A helical minibinder at the surface of a bacterial cupin

The starting design is a 72-residue minibinder that lays its third helix across strands and loops of the target, a bacterial cupin type-2 domain-containing protein, with a small contribution from its first helix. All structures and binding effects described here are computed, and none has been measured experimentally.

Target sequence: MPINPETTKRGNLLAGIPENLPEEIFETLIDQPDIRIERILSKNHSSPDSGWYDQPEDEWVMLLQGSARLELDRSDKPIVELVAGDYLLLPAHCRHKVLWTSSEPACVWLAIFFRSASSPE

Starting design: GPPTLEEKDAFFRRVQEEYVRAHPDEVEKLDAAIKRRFREAGITVTEQEFMFLKRQNMYYYRETLYEARAAQ

The predicted pose of the binder on its target:
């Protein structure tokens, strides 16, 4: 069944945040072959022990609300503390983990995943 | 000894790929299918671990889904 395409969409990333967030929520905003954009909602969530993310995509991530602490598997600056307005560029295969996320307020993240021409497959 | 998180990740990735290739039109059932395969294999996974594995494997999920749908 054909779907009428929409040419303009609008939203507010700080709206529609559930009061109960037992698990993180990942909401896809854009899904194209070379770029993916998500809203991520976190509330007092952290990575499991020994749970290092290691992704083949580059990730640019911004914290819109809340505060968080990440650990990067890099020698020069392993702990990254983020507050609202901060962003971080995570190159492909930069291992990282979430040490904690705030609960009041819950964290709202904007994440952009993309692949550069030099990214390994 | 019990499986490491890295071994659970490899298992998750394999089961995800198998399911998505076989059922690209039923991806809403993916999580339940993966949890069933963990149970059948006798591998315990906490909810925290499962959510981590989902996020860790999102790239591979999308690539497999694109491939499966292009082959239809």
């Amino acid at each position: 069944m054909p779907i009428n395409p929409e040419t303009t969409k609008r939203g507010n990333l700080l709206a529609g945040i559930p009061e109960n967030l037992p698990e993180e929520i990942f909401e896809t905003l854009i899904d194209q072959p070379d770029i993916r954009i998500e809203r991520i909602l976190s509330k007092n969530h952290s990575s499991p022990d020994s749970g290092w993310y290691d992704q083949p995509e580059d990730e640019w991530v911004m914290l819109l609300q809340g505060s968080a602490r990440l650990e990067l598997d890099r020698s020069d600056k392993p702990i990254v503390e983020l507050v609202a307005g901060d962003y971080l560029l995570l190159p492909a295969h930069c291992r990282h983990k979430v040490l904690w996320t705030s609960s009041e307020p819950a964290c709202v993240w904007l994440a952009i995943f993309f692949r550069s021409a030099s990214s390994p497959e | 000894g019990p499986p490491t998180l890295e071994e659970k990740d490899a298992f998750f990735r394999r089961v995800q790929e198998e399911y998505v290739r076989a059922h690209p039109d039923e991806v809403e059932k993916l999580d339940a299918a993966i949890k069933r395969r963990f149970r059948e294999a006798g591998i315990t996974v906490t909810e925290q671990e499962f959510m981590f594995l989902k996020r860790q494997n999102m790239y591979y999920y999308r690539e497999t889904l694109y491939e499966a749908r292009a082959a239809q």

Binder Phe52 rests against target Pro48, Gly51, Trp52 and Tyr53, with binder Gln48 and Gln56 hydrogen-bonding to the backbone of the same loop. Binder Arg55 lies on target Phe26 and Tyr53, while binder Tyr59 and Arg62 face a charged region around target Glu57. Each round mutates the best binder so far, called the template, and is compared with it.

The first round, Tyr59Arg, lowers predicted affinity. Arginine still lies against target Pro56 and Glu57, but loses the tyrosine's packing and hydrogen bond with target Arg115. The salt bridge from binder Arg62 to target Glu57 also disappears, suggesting that the new charge disturbs its neighbours.

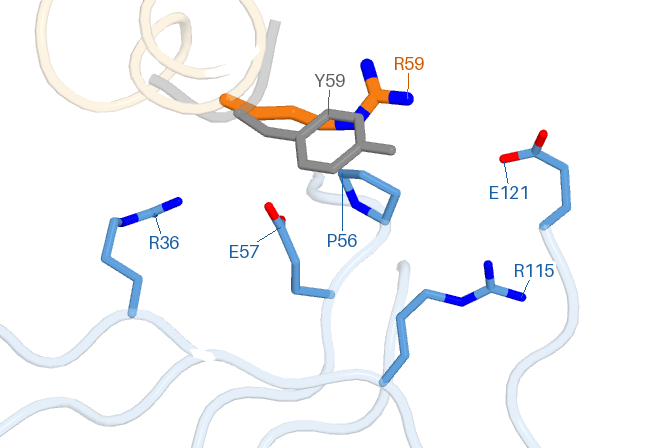
Tyr59Arg near target Pro56, Glu57 and Arg115, with the old side chain in gray, the new one in orange and target residues in blue. The close-ups each come from a single predicted structure, whose polar contacts are dashed; the discussion ignores those that don't recur across predictions.

Round two combines Glu47Tyr with Phe52Leu, and predicted affinity is much lower. Tyr47 packs against target Glu23, removing a close pairing of negative charges, and Leu52 reaches the same loop residues as phenylalanine. However, binder Gln48 loses its hydrogen bond to target Ser46, and binder Arg55 its salt bridge to target Glu59. Either mutation could be responsible.

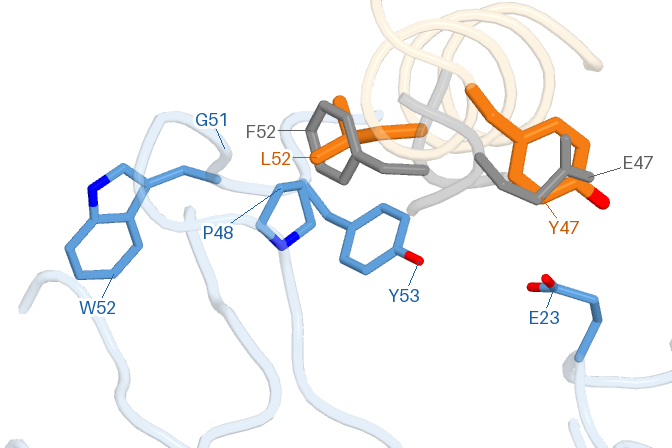
Phe52Leu and Glu47Tyr with target Glu23, Pro48, Gly51, Trp52 and Tyr53.

With Glu49Arg in round three, predicted affinity falls sharply. The original glutamate only grazes target Pro48, yet the variant cannot be placed reliably on the target. The charge reversal may matter, but so slight a contact does not explain the loss.

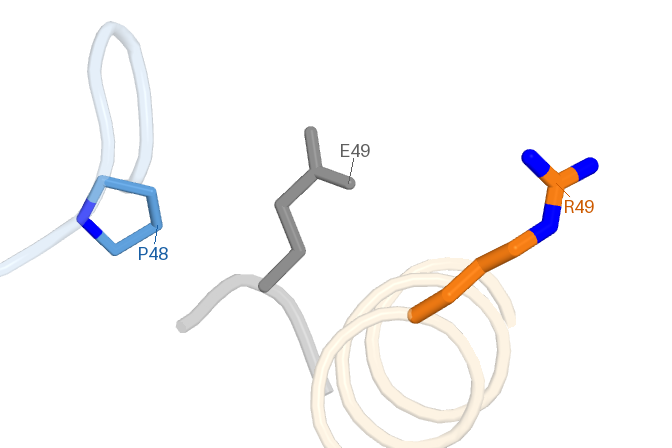
Glu49Arg superimposed on the template's pose, beside target Pro48.

Round four tests Phe52Thr and gives much lower predicted affinity. Where phenylalanine covered target Pro48 and Gly51 to Tyr53, the threonine variant has no dependable binding arrangement. A short, polar side chain probably cannot replace the ring's broad surface.

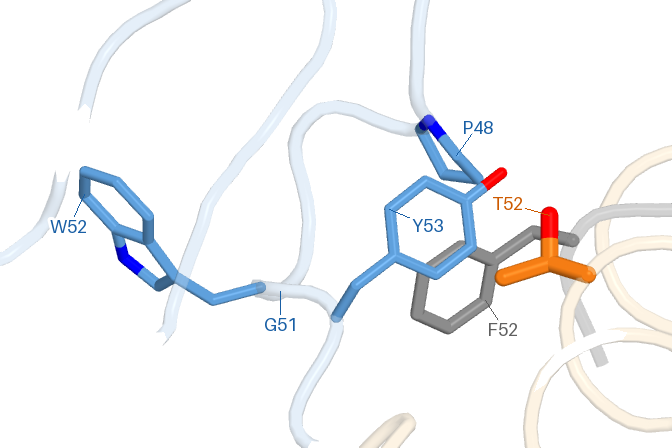
Phe52Thr with target Pro48, Gly51, Trp52 and Tyr53.

In round five, Tyr59Leu and Arg62Lys together greatly reduce predicted affinity. Leucine gains target Gln55 and Phe113 but gives up Arg115. Lysine merely brushes target Asp31 and Arg36, whereas arginine formed salt bridges with Asp31 and Glu57 and bonded to the Gln32 backbone. A single amine may be unable to span these partners, although its effect cannot be separated from the leucine's.

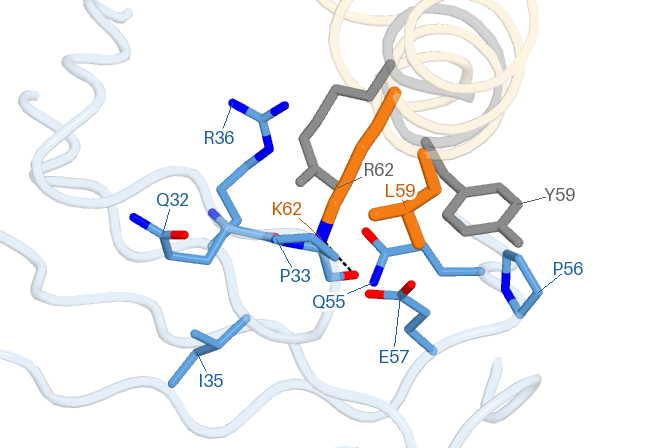
Arg62Lys and Tyr59Leu near target Gln32, Arg36, Gln55, Pro56 and Glu57.

Gln48Asn, in round six, raises predicted affinity and enters the template. The shorter amide keeps the hydrogen bond to the backbone of target Ser46, while losing the bond to Ser47 and the contact with Pro48. It may fit the loop with less strain, but the contacts alone do not account for the gain.

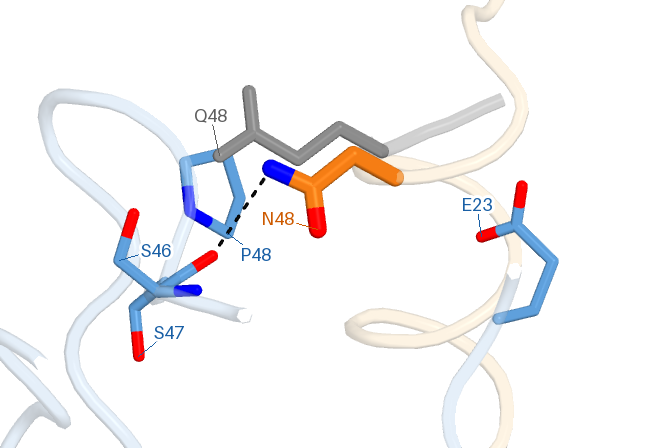
Gln48Asn beside target Ser46, Ser47 and Pro48.

Round seven introduces Gln56Asn, which leaves predicted affinity about the same and is not retained. Both amides lie against target Tyr53 and bond to the Asp54 backbone, so either length appears to serve.

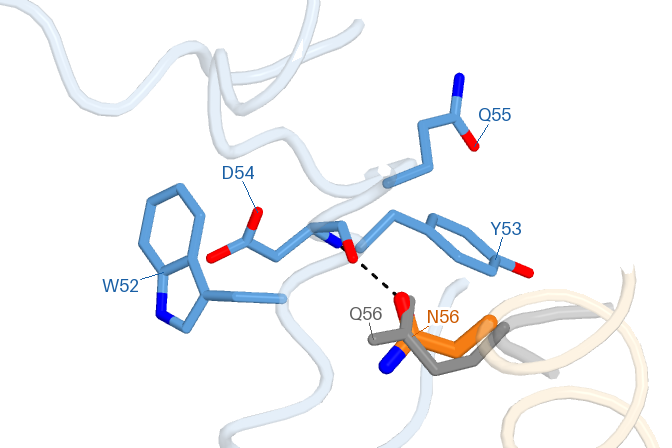
Gln56Asn with target Trp52, Tyr53, Asp54 and Gln55.

When Phe52Lys and Gln56Glu are paired in round eight, predicted affinity is far lower. The template's ring and amide both rest on target Tyr53, but no trustworthy complex emerges for the variant. Burying charges against this loop is plausibly costly, though neither mutation is tested alone.

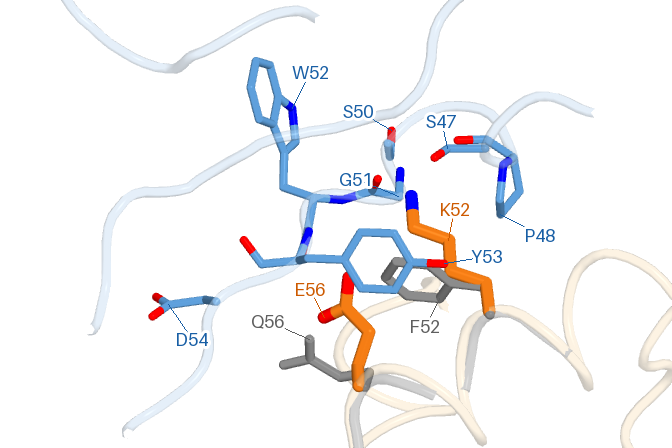
Phe52Lys and Gln56Glu superimposed on the template's pose, near target Pro48, Trp52, Tyr53 and Asp54.

Tyr66Trp makes little difference to predicted affinity in round nine, and the template keeps tyrosine. A hydrogen bond to target Asp31 is exchanged for packing against Gln32 and Pro33, apparently an even trade.

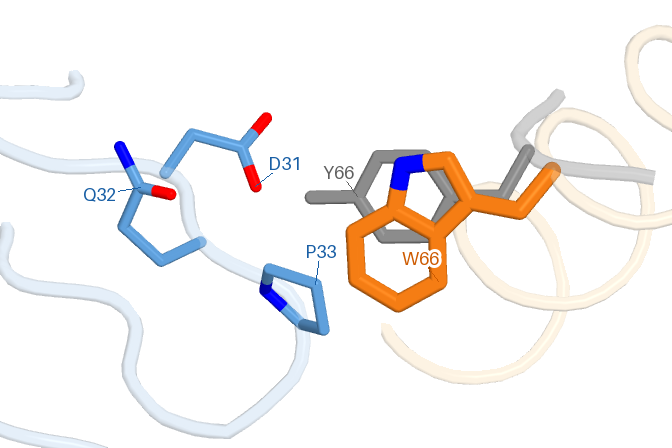
Tyr66Trp beside target Asp31, Gln32 and Pro33.

Round ten brings Phe52Tyr and Met58Trp, with a large drop in predicted affinity. Tyrosine keeps the ring's contacts and adds a bond to the backbone of target Trp52, while tryptophan lies on target Arg36 as methionine did. Binder Arg62, however, loses target Arg36 and Glu57, and binder Tyr66 loses target Asp31. The bulky indole may crowd Arg62, but a cost from the new hydroxyl cannot be excluded.

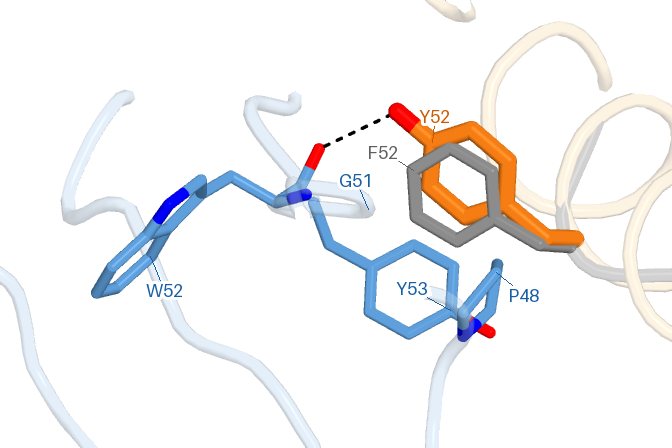
Phe52Tyr with target Pro48, Gly51, Trp52 and Tyr53.

After Glu47Pro in round eleven, predicted affinity is essentially unchanged, and the template stands. Proline removes the negative charge near target Glu23 and makes almost no contact itself. The repulsion may therefore be minor, or its relief offset by placing proline in a helix.

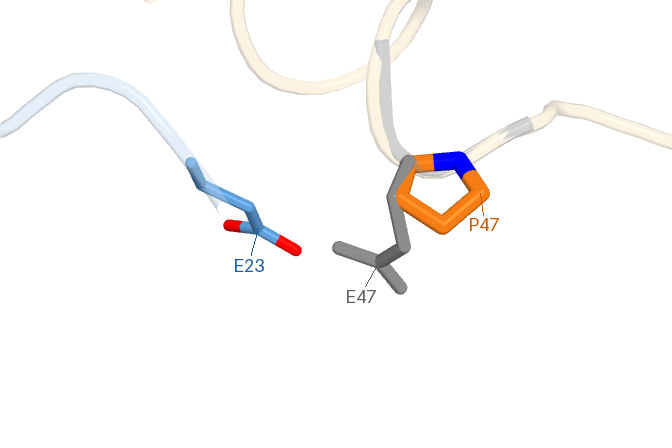
Glu47Pro next to target Glu23.

Round twelve, Leu5Ile with Arg55His, holds predicted affinity level, and neither mutation is carried forward. Isoleucine touches target Ser50 and Gly51 in place of Pro48. Histidine keeps target Phe26 and Tyr53 but loses Ile40 and Phe113, and a hydrogen bond to Glu38 replaces the salt bridges that arginine makes in this template with target Glu38 and Glu59. Removing a positive charge near target Arg36 may compensate.

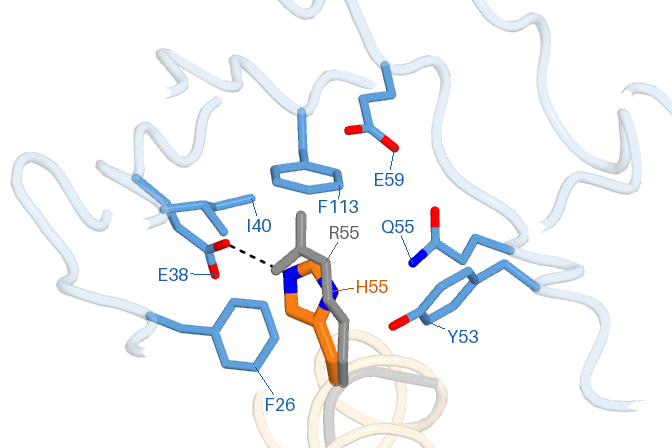
Arg55His among target Phe26, Glu38, Ile40, Tyr53, Glu59 and Phe113.

Phe52Gln gives lower predicted affinity in round thirteen. Glutamine retains target Pro48 and Tyr53 and bonds to the Trp52 backbone, but no longer packs against Gly51 or Trp52. Binder Arg55 and Arg62 also lose salt bridges, to target Glu59 and Glu57 respectively. A hydrogen bond seems a poor substitute for the ring's coverage.

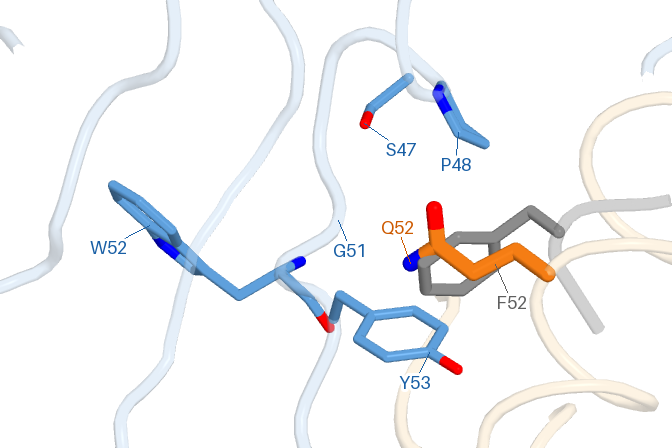
Phe52Gln near target Pro48, Gly51, Trp52 and Tyr53.

Round fourteen joins Gln56Asn to Glu63Arg; predicted affinity is higher, and both pass into the template. Asn56 preserves the contacts with target Tyr53 and Asp54. Arg63 forms a salt bridge with target Glu121, where glutamate had no lasting partner. Binder Tyr59 regains packing against target Arg115, although binder Tyr66 loses its bond to target Asp31. Since Gln56Asn alone was neutral, the gain probably comes from the arginine, by itself or in combination.

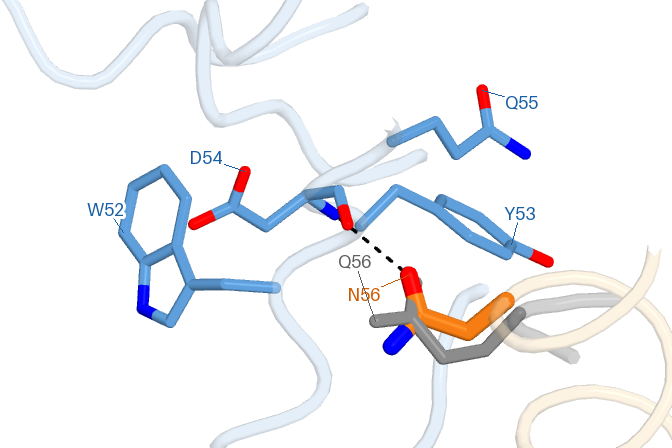
Gln56Asn beside target Trp52, Tyr53, Asp54 and Gln55.

Lys8Ala and Asp25Asn, in round fifteen, increase predicted affinity and are both kept. These binder positions, in the first helix and a loop respectively, make no persistent contact with the target before or after. Binder Asn48 gains contact with target Pro48 and binder Glu47 loses contact with target Glu23, but these small shifts leave the improvement unexplained.

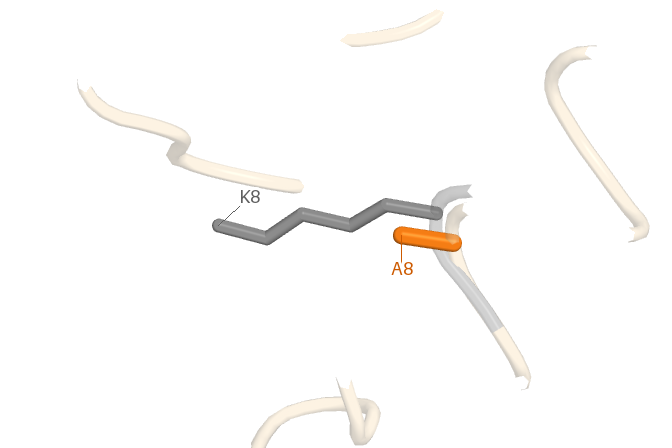
Lys8Ala, with no target residue close enough to be drawn.

In round sixteen, Tyr59Val brings predicted affinity down. Valine still touches target Pro56 and Glu57 but loses Arg115 and the hydrogen bond to Glu121, and binder Arg62 loses its salt bridge to target Glu57. As with arginine at this position, the contacts that remain seem insufficient to replace a ring tipped with a hydroxyl.

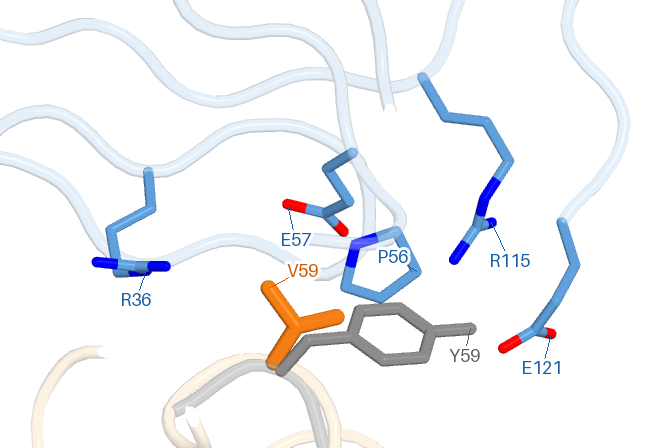
Tyr59Val near target Pro56, Glu57, Arg115 and Glu121.

Round seventeen pairs Glu49Tyr with Phe52Arg, and predicted affinity is much lower. Tyr49 only skims target Ser50 and Gly51, where glutamate lay against Pro48. Arg52 bonds to target Ser47 and the Gly51 backbone but also leaves Pro48, as does binder Leu5, while binder Tyr59 loses target Glu121. Uncovering the proline may outweigh the new bonds, though the loss cannot be assigned to one mutation.

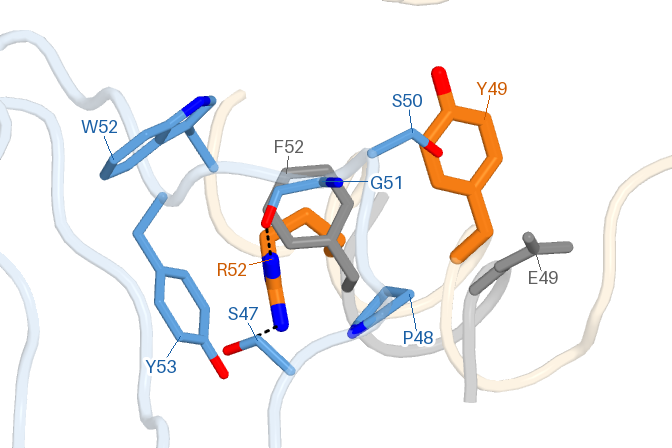
Phe52Arg and Glu49Tyr with target Ser47, Pro48, Ser50, Gly51, Trp52 and Tyr53.

The best design overall is the template from round fifteen, carrying Lys8Ala, Asp25Asn, Gln48Asn, Gln56Asn and Glu63Arg. Its predicted affinity is much higher than that of the starting design, and its interface is modelled with confidence.

Final design: GPPTLEEADAFFRRVQEEYVRAHPNEVEKLDAAIKRRFREAGITVTENEFMFLKRNNMYYYRRTLYEARAAQ

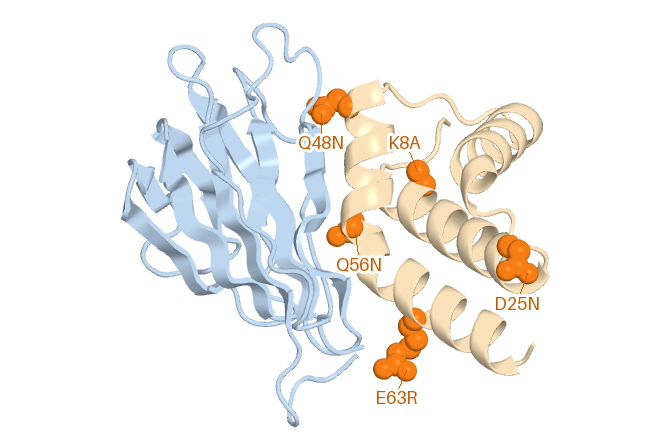
The whole final complex, with the target in pale blue, the binder in pale orange and side chains that differ from the start as orange spheres.

Against this target, the predictions favor a helix that covers the Pro48 to Tyr53 loop with a nonpolar ring and offers arginines to the acidic residues beyond it. Binder position 52 prefers phenylalanine, since every variant replacing it has lower predicted affinity, although only threonine and glutamine are tested alone. Neutral amides on either side bond to the loop's backbone, with asparagine preferred at binder position 48 and either amide accepted at 56.

Farther along the binder, the predictions favor Tyr59 reaching target Arg115 and Glu121, Arg62 bridging target Asp31 and Glu57, and Arg63 pairing with target Glu121, although the evidence for both arginines comes from paired mutations. The binder tolerates proline at 47, tryptophan at 66, and histidine at 55 alongside isoleucine at 5. The changes to avoid are small, polar or charged residues at 52, arginine at 49, loss of the tyrosine at 59, and probably anything that pulls Arg62 from its acidic partners.